# Editing a nanobody against a bacterial DUF1653 protein

The starting design is a nanobody that meets its target, a bacterial DUF1653 domain-containing protein, mainly through the CDR3 loop. The structures and binding outcomes described here all come from computation, and none has been measured.

Target sequence: MSDLITPGKYMHYKGNVYEVLGTAKHSETEEDLVLYFPAKTPGQLWVRPLAMFLEYIELNGEKTQRFKKIQ

Starting nanobody: QVQLVESGGGLVQAGGSLRLACIASGRTSSIKAMAWFRQAPGKEREFVAAIRWSTGRTYYGESVKGRFTISRDNAKNTVYLQMNRLKPEDTAVYFCAADIDREYGNLGPSGFDFWGQGTQVTVSS

The two are predicted to dock like this:
Amino acid sequence: MSDLITPGKYMHYKGNVYEVLGTAKHSETEEDLVLYFPAKTPGQLWVRPLAMFLEYIELNGEKTQRFKKIQ
Amino acid sequence: QVQLVESGGGLVQAGGSLRLACIASGRTSSIKAMAWFRQAPGKEREFVAAIRWSTGRTYYGESVKGRFTISRDNAKNTVYLQMNRLKPEDTAVYFCAADIDREYGNLGPSGFDFWGQGTQVTVSS
Repeated sequence: MSDLITPGKYMHYKGNVYEVLGTAKHSETEEDLVLYFPAKTPGQLWVRPLAMFLEYIELNGEKTQRFKKIQ
Repeated sequence: QVQLVESGGGLVQAGGSLRLACIASGRTSSIKAMAWFRQAPGKEREFVAAIRWSTGRTYYGESVKGRFTISRDNAKNTVYLQMNRLKPEDTAVYFCAADIDREYGNLGPSGFDFWGQGTQVTVSS
């Protein structure tokens, strides 16, 4: 689980860069969550389910990673 | 995989009203938000309004706030733009757009994945 994502810079398929801080568990559901923020606005911390963060999506007939590690 | 078709454009006198519709088809279950943009000749595409699919939360451009209302019909995969008290400055091609992954801080054109062909709205003085 944690070895599927490492802290660093990730690019969203729309071209925006995010910083990933790591993962946490939801205290009630035990779901793994990715902690991240837009590189341009560091004060806006976001969370997303790990599976969704790592998901491939289909655009124009091509599969692409929702987020791709770039650093 | 998402197709968007706009309708309802036309010619209207200043002070009048129009209602635009945008029907989504294809893989519509992936839609997270839909929006309207507009583009006047020689200008950049401008955000008009958006609606978040899961919550129904709405967002408006400053120039249309209080005059335009975005709404949705989930059963028909359709969004509407009710445009009241129209001004000549509202003359533009209006585009429907759809977003399949949330970047809610990004209401610019780059935040939307699929686009319609546009419908002309002309407001005469």

Residues are numbered sequentially along each chain, without an antibody numbering scheme. In CDR3, Asp99 and Asp113 form salt bridges with the target's Lys14, while Asp101 pairs with the target's Arg48 and Arg66. The binder's Glu103 lies against target residues His12, Lys14, Asn16 and Tyr18. Outside this loop, framework Gln1 and CDR1 Arg27 both reach the target's Glu58. This design is the current lead until a mutant improves on it.

## 1. What does histidine in place of Glu103 do to CDR3?

The modelled interaction gets weaker. The binder's glutamate hydrogen-bonds to the target's His12 and Asn16, whereas the histidine mutant has no reliable pose. A rigid, mostly neutral ring may be unable to reproduce those bonds or fit the same space.

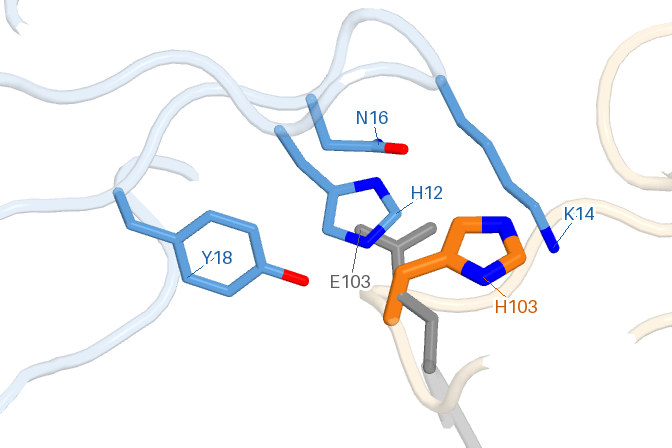
Histidine in place of Glu103 near target His12, Lys14, Asn16 and Tyr18, with the old side chain gray, the new one orange and target residues blue. In every panel, a dashed line is a polar contact in that particular model; only those that persist from model to model count as bonds in the text.

## 2. How does tyrosine in place of Glu103 fare?

Predicted affinity is lower. Tyrosine could in principle hydrogen-bond as the glutamate does and stack on the target's Tyr18, but no dependable pose emerges. Together with histidine, this suggests that aromatic bulk suits the position poorly.

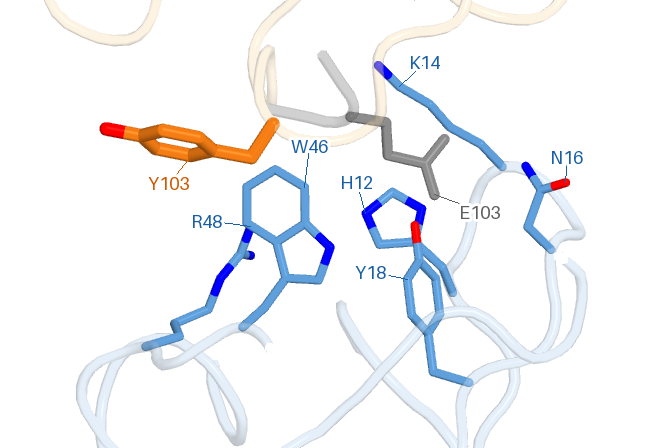
Tyrosine in place of Glu103, with target His12, Lys14, Asn16, Tyr18, Trp46 and Arg48.

## 3. What follows from tyrosine in place of Phe114, in CDR3?

Predicted affinity is about the same. Phenylalanine only grazes the target's Leu59, while tyrosine rests against it and hydrogen-bonds to the backbone of target Asn60. Meanwhile, the binder's Gln1 gains contact with Asn60 but loses its hydrogen bond to the target's Glu58 backbone. The gains and loss may cancel, and Phe114 stays.

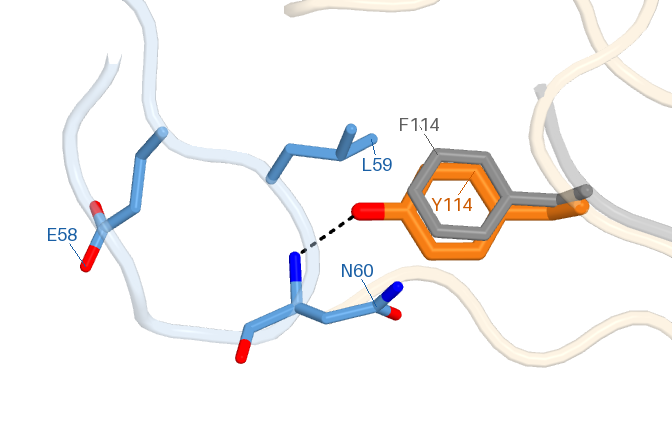
Tyrosine in place of Phe114, with target Glu58, Leu59 and Asn60.

## 4. What is the effect of serine in place of Asp113, in CDR3?

The edit is computed to be unfavorable. Aspartate sits against the target's Tyr13, hydrogen-bonds to it and forms a salt bridge with the neighboring Lys14. The mutant's pose is uncertain, but short, uncharged serine cannot supply that salt bridge, which plausibly explains the decline.

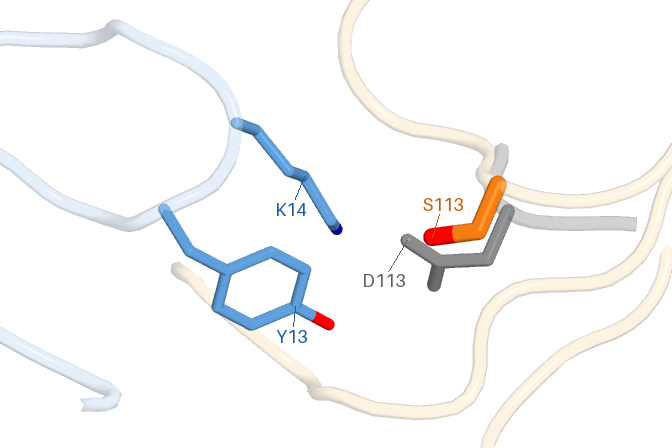
Serine in place of Asp113, with target Tyr13 and Lys14.

## 5. How does CDR3 respond to tryptophan in place of Arg102?

The edit is predicted to be harmless, with no clear benefit. Both side chains merely brush the target's Arg48, so the large ring appears to find little to grip. The current lead keeps arginine.

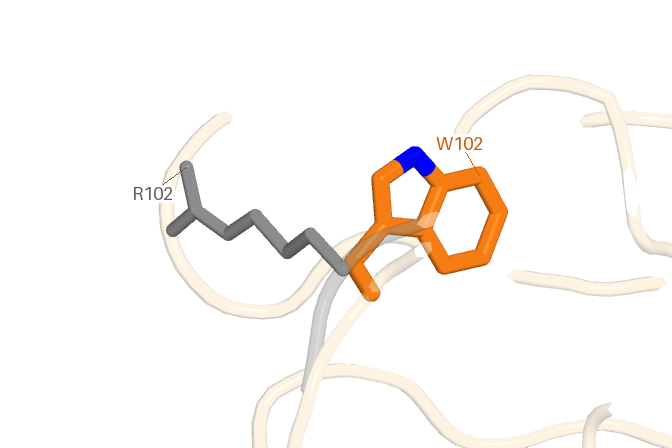
Tryptophan in place of Arg102, with no target residue close enough to draw.

## 6. What about lysine in place of Arg27, arginine in place of Asp99 and arginine in place of Glu103, together?

The modelled interaction gets much weaker, and no trustworthy pose remains. The CDR1 edit keeps the positive charge that pairs with the target's Glu58. The two CDR3 edits, however, turn acids beside the target's Lys14 into bases. Repulsion is a likely cause, although no single edit can be blamed.

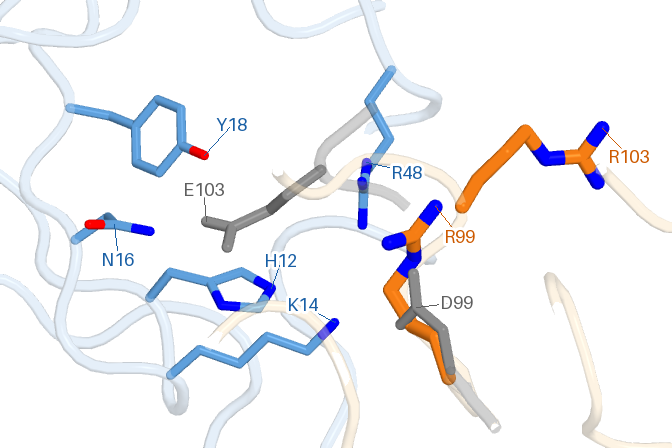
Arginine in place of Asp99 and Glu103, laid onto the earlier pose, with target His12, Lys14, Asn16, Tyr18 and Arg48.

## 7. What about threonine in place of Arg52, proline in place of Glu103 and proline in place of Gly105, together?

Predicted affinity is higher, and this mutant becomes the current lead. Pro103 gives up the glutamate's hydrogen bonds but nestles among the target's His12, Tyr18, Tyr36 and Phe67, with a backbone hydrogen bond to Tyr36. Pro105 meets the target's Trp46, where glycine had no stable contact. Binder position 52, in CDR2, makes no lasting contact before or after.

Elsewhere, the binder's Tyr104 gains packing on target Tyr18 and its Asp113 on target Lys14, while its Gln1 loses packing on target Glu58. Compact prolines sit well against aromatic rings and may also stiffen CDR3, but the credit belongs to the three edits jointly.

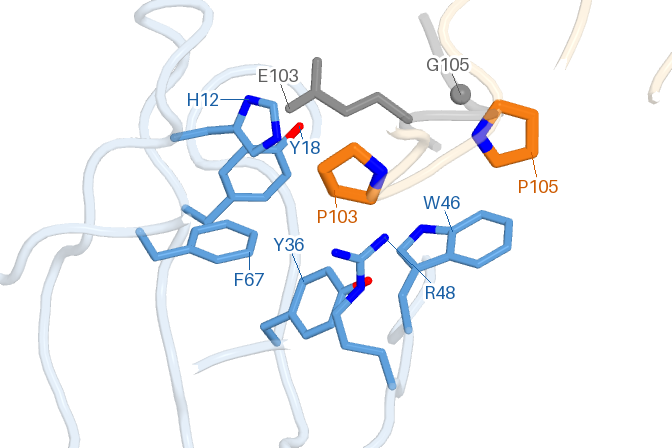
Proline in place of Glu103 and Gly105, with the old binder laid onto the new pose near target His12, Tyr18, Tyr36, Trp46, Arg48 and Phe67.

## 8. What does tryptophan in place of Tyr104 do to CDR3?

The edit is predicted to be helpful and joins the current lead. Tyrosine lies against the target's Tyr18, Pro38 and Trp46. Tryptophan keeps these partners and also reaches the target's Thr41, so its broader ring probably covers this largely hydrophobic patch more fully.

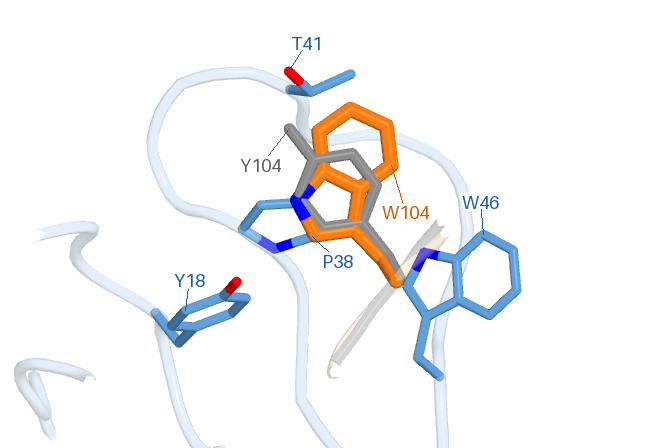
Tryptophan in place of Tyr104, with target Tyr18, Pro38, Thr41 and Trp46.

## 9. How does serine in place of Thr55, in CDR2, compare?

The modelled interaction is essentially unchanged. Neither residue holds a contact with the target, so removing a methyl group here probably goes unfelt at the interface. Thr55 stays.

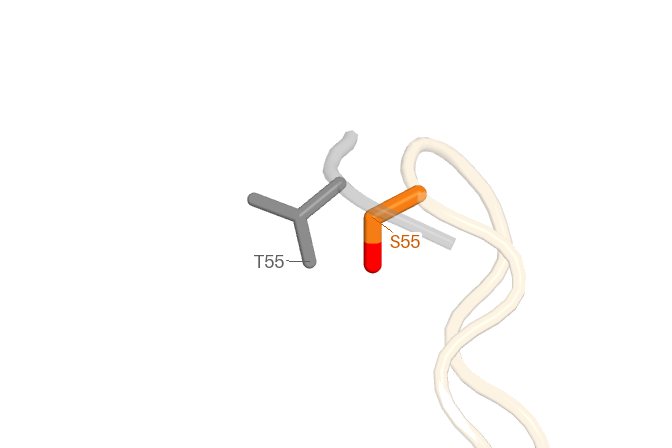
Serine in place of Thr55, with no target residue close enough to draw.

## 10. What follows from glutamine in place of Asp101, in CDR3?

Predicted affinity is far lower. Aspartate forms salt bridges with the target's Arg48 and Arg66, hydrogen-bonds to its His12, touches its Tyr13 and makes a backbone hydrogen bond with its Lys14. The mutant cannot be placed with confidence. Glutamine is longer and neutral, so it likely fails to satisfy the arginines.

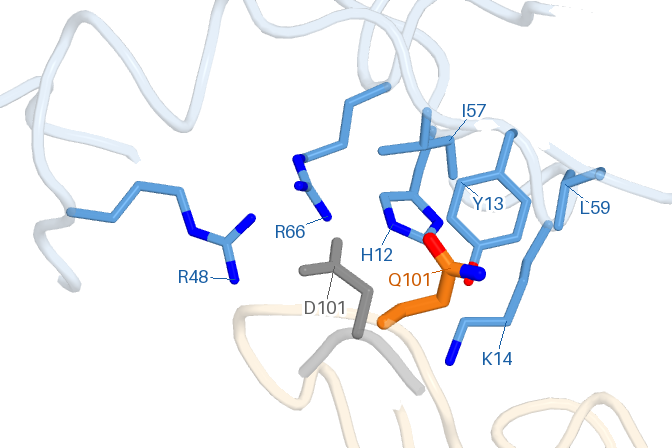
Glutamine in place of Asp101, laid onto the earlier pose, with target His12, Tyr13, Lys14, Arg48, Ile57, Leu59 and Arg66.

## 11. What is the effect of leucine in place of Ser110, in CDR3?

This edit is computed to be strongly unfavorable. In the current lead, serine makes a backbone hydrogen bond with the target's Asn16, while the leucine mutant has no settled pose. Leucine has the same backbone groups, so its greasy bulk may be what prevents a close approach to this polar spot.

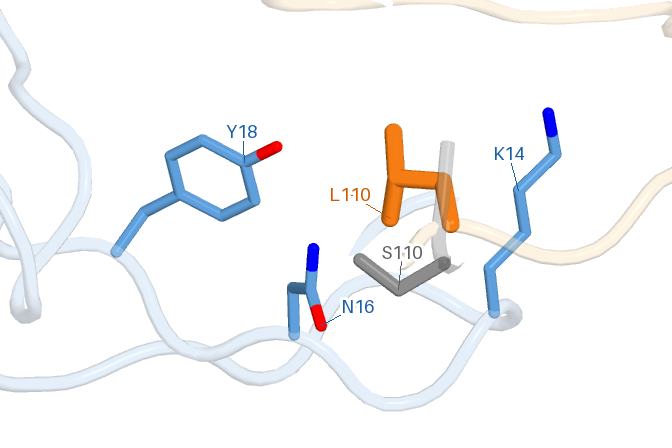
Leucine in place of Ser110, with target Lys14, Asn16 and Tyr18.

## 12. How does serine in place of Asp113 fare in the current lead?

The modelled interaction gets far weaker, and the pose is again uncertain. Aspartate now packs against the target's Lys14 as well as Tyr13, and retains its salt bridge and hydrogen bond. A decline in both backgrounds suggests that its charge and reach matter.

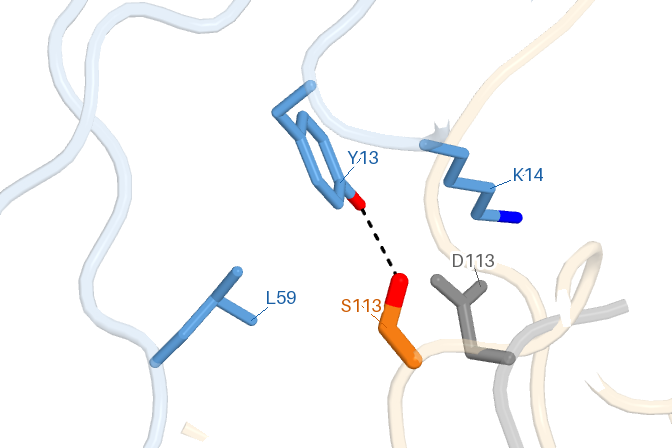
Serine in place of Asp113, with target Tyr13, Lys14 and Leu59.

## 13. How does CDR3 respond to leucine in place of Gly111?

Predicted affinity drops sharply. Glycine makes a backbone hydrogen bond with the target's Lys14, and the mutant yields no credible pose. Leucine may crowd the lysine or forbid a backbone shape that glycine allows.

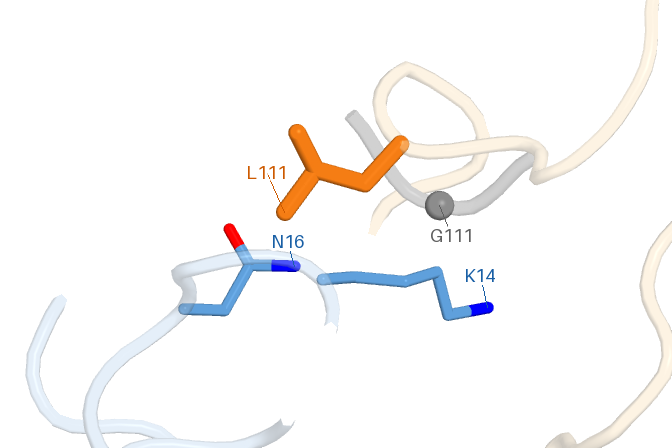
Leucine in place of Gly111, laid onto the earlier pose, with target Lys14 and Asn16.

## 14. What does tryptophan in place of Arg102 do in the current lead?

This time the edit is predicted to be very harmful. Arg102 now has a backbone hydrogen bond with the target's Arg48, which tryptophan scarcely touches. The binder's Pro103 also loses contact with Arg48, while its Trp104 gains a hydrogen bond to target Tyr18. These shifts hardly explain so large a decline, but an edit tolerated in one loop can evidently be costly in its remodelled form.

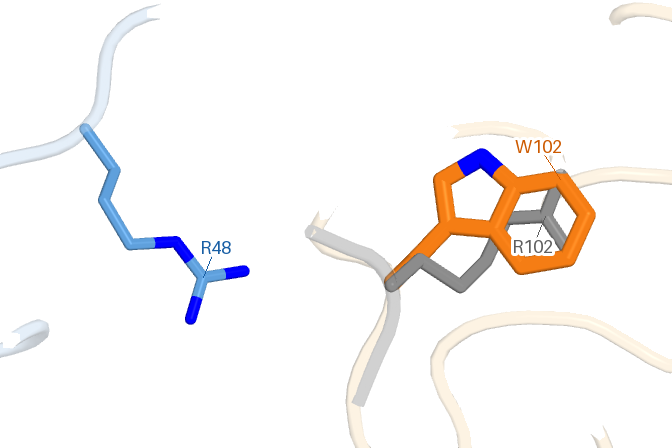
Tryptophan in place of Arg102, with target Arg48.

## 15. How does glutamate in place of Asp99, in CDR3, compare?

The modelled interaction gets stronger, and this mutant becomes the current lead. Both acids form a salt bridge with the target's Lys14. The longer one may reach it more comfortably, though the contacts do not show why it helps. The binder's Arg102 and Pro103 lose their hydrogen bond and packing with target Arg48, so those losses alone are unlikely to explain the previous mutant.

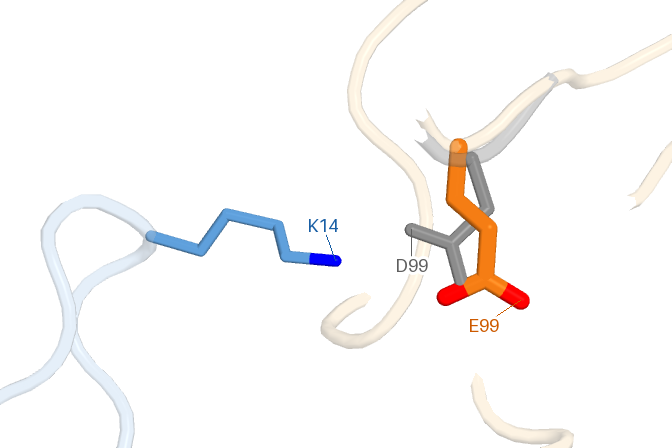
Glutamate in place of Asp99, with target Lys14.

## 16. What follows from threonine in place of Asp101?

The edit is computed to be highly unfavorable and leaves no reliable pose. Aspartate still bridges the target's Arg48 and Arg66 and hydrogen-bonds to its His12. Threonine is near aspartate in size but, like glutamine, lacks its charge, which points to charge as the likely requirement.

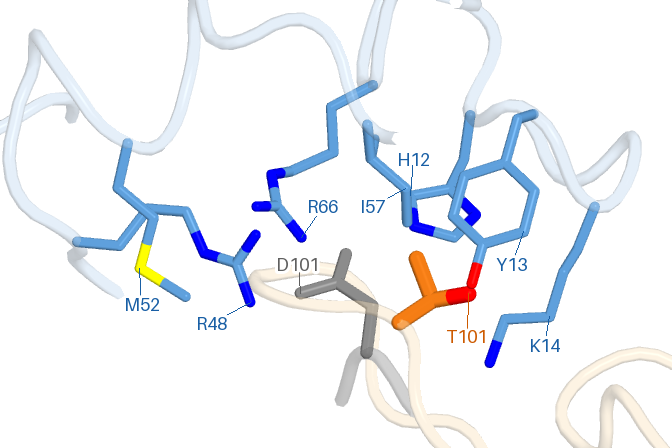
Threonine in place of Asp101, laid onto the earlier pose, with target His12, Tyr13, Lys14, Arg48, Met52, Ile57 and Arg66.

## What the target wants from a binder

The best design overall is mutant 15, which carries Thr52, Glu99, Pro103, Trp104 and Pro105. Its predicted affinity is far higher than the starting design's, and its interface is modelled with confidence.

Final nanobody: QVQLVESGGGLVQAGGSLRLACIASGRTSSIKAMAWFRQAPGKEREFVAAITWSTGRTYYGESVKGRFTISRDNAKNTVYLQMNRLKPEDTAVYFCAAEIDRPWPNLGPSGFDFWGQGTQVTVSS

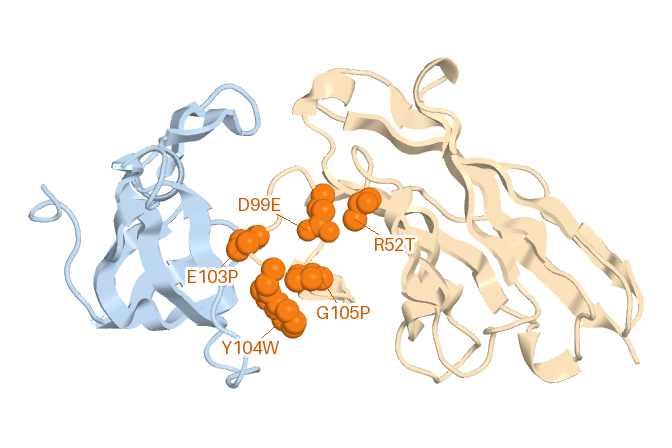
The whole final complex, with the target pale blue, the binder pale orange and side chains that differ from the start as orange spheres.

The predictions favor a CDR3 that matches the target's positive charges with acids: aspartate at 101 for target Arg48 and Arg66, and glutamate at 99 and aspartate at 113 for target Lys14. Against the target's aromatic surface of Tyr18, Tyr36, Trp46 and Phe67, they favor tryptophan at 104 flanked by prolines, though the prolines were only introduced together and alongside Thr52. Small residues, Ser110 and Gly111, suit the close backbone approach to target Asn16 and Lys14. The binder's Gln1 and Arg27 still hold target Glu58, but their individual worth is untested.

The predictions argue against neutral residues at binder positions 101 and 113, leucine at 110 or 111, histidine or tyrosine at 103, tryptophan at 102 in the remodelled loop and, less certainly, positive charge facing the target's Lys14.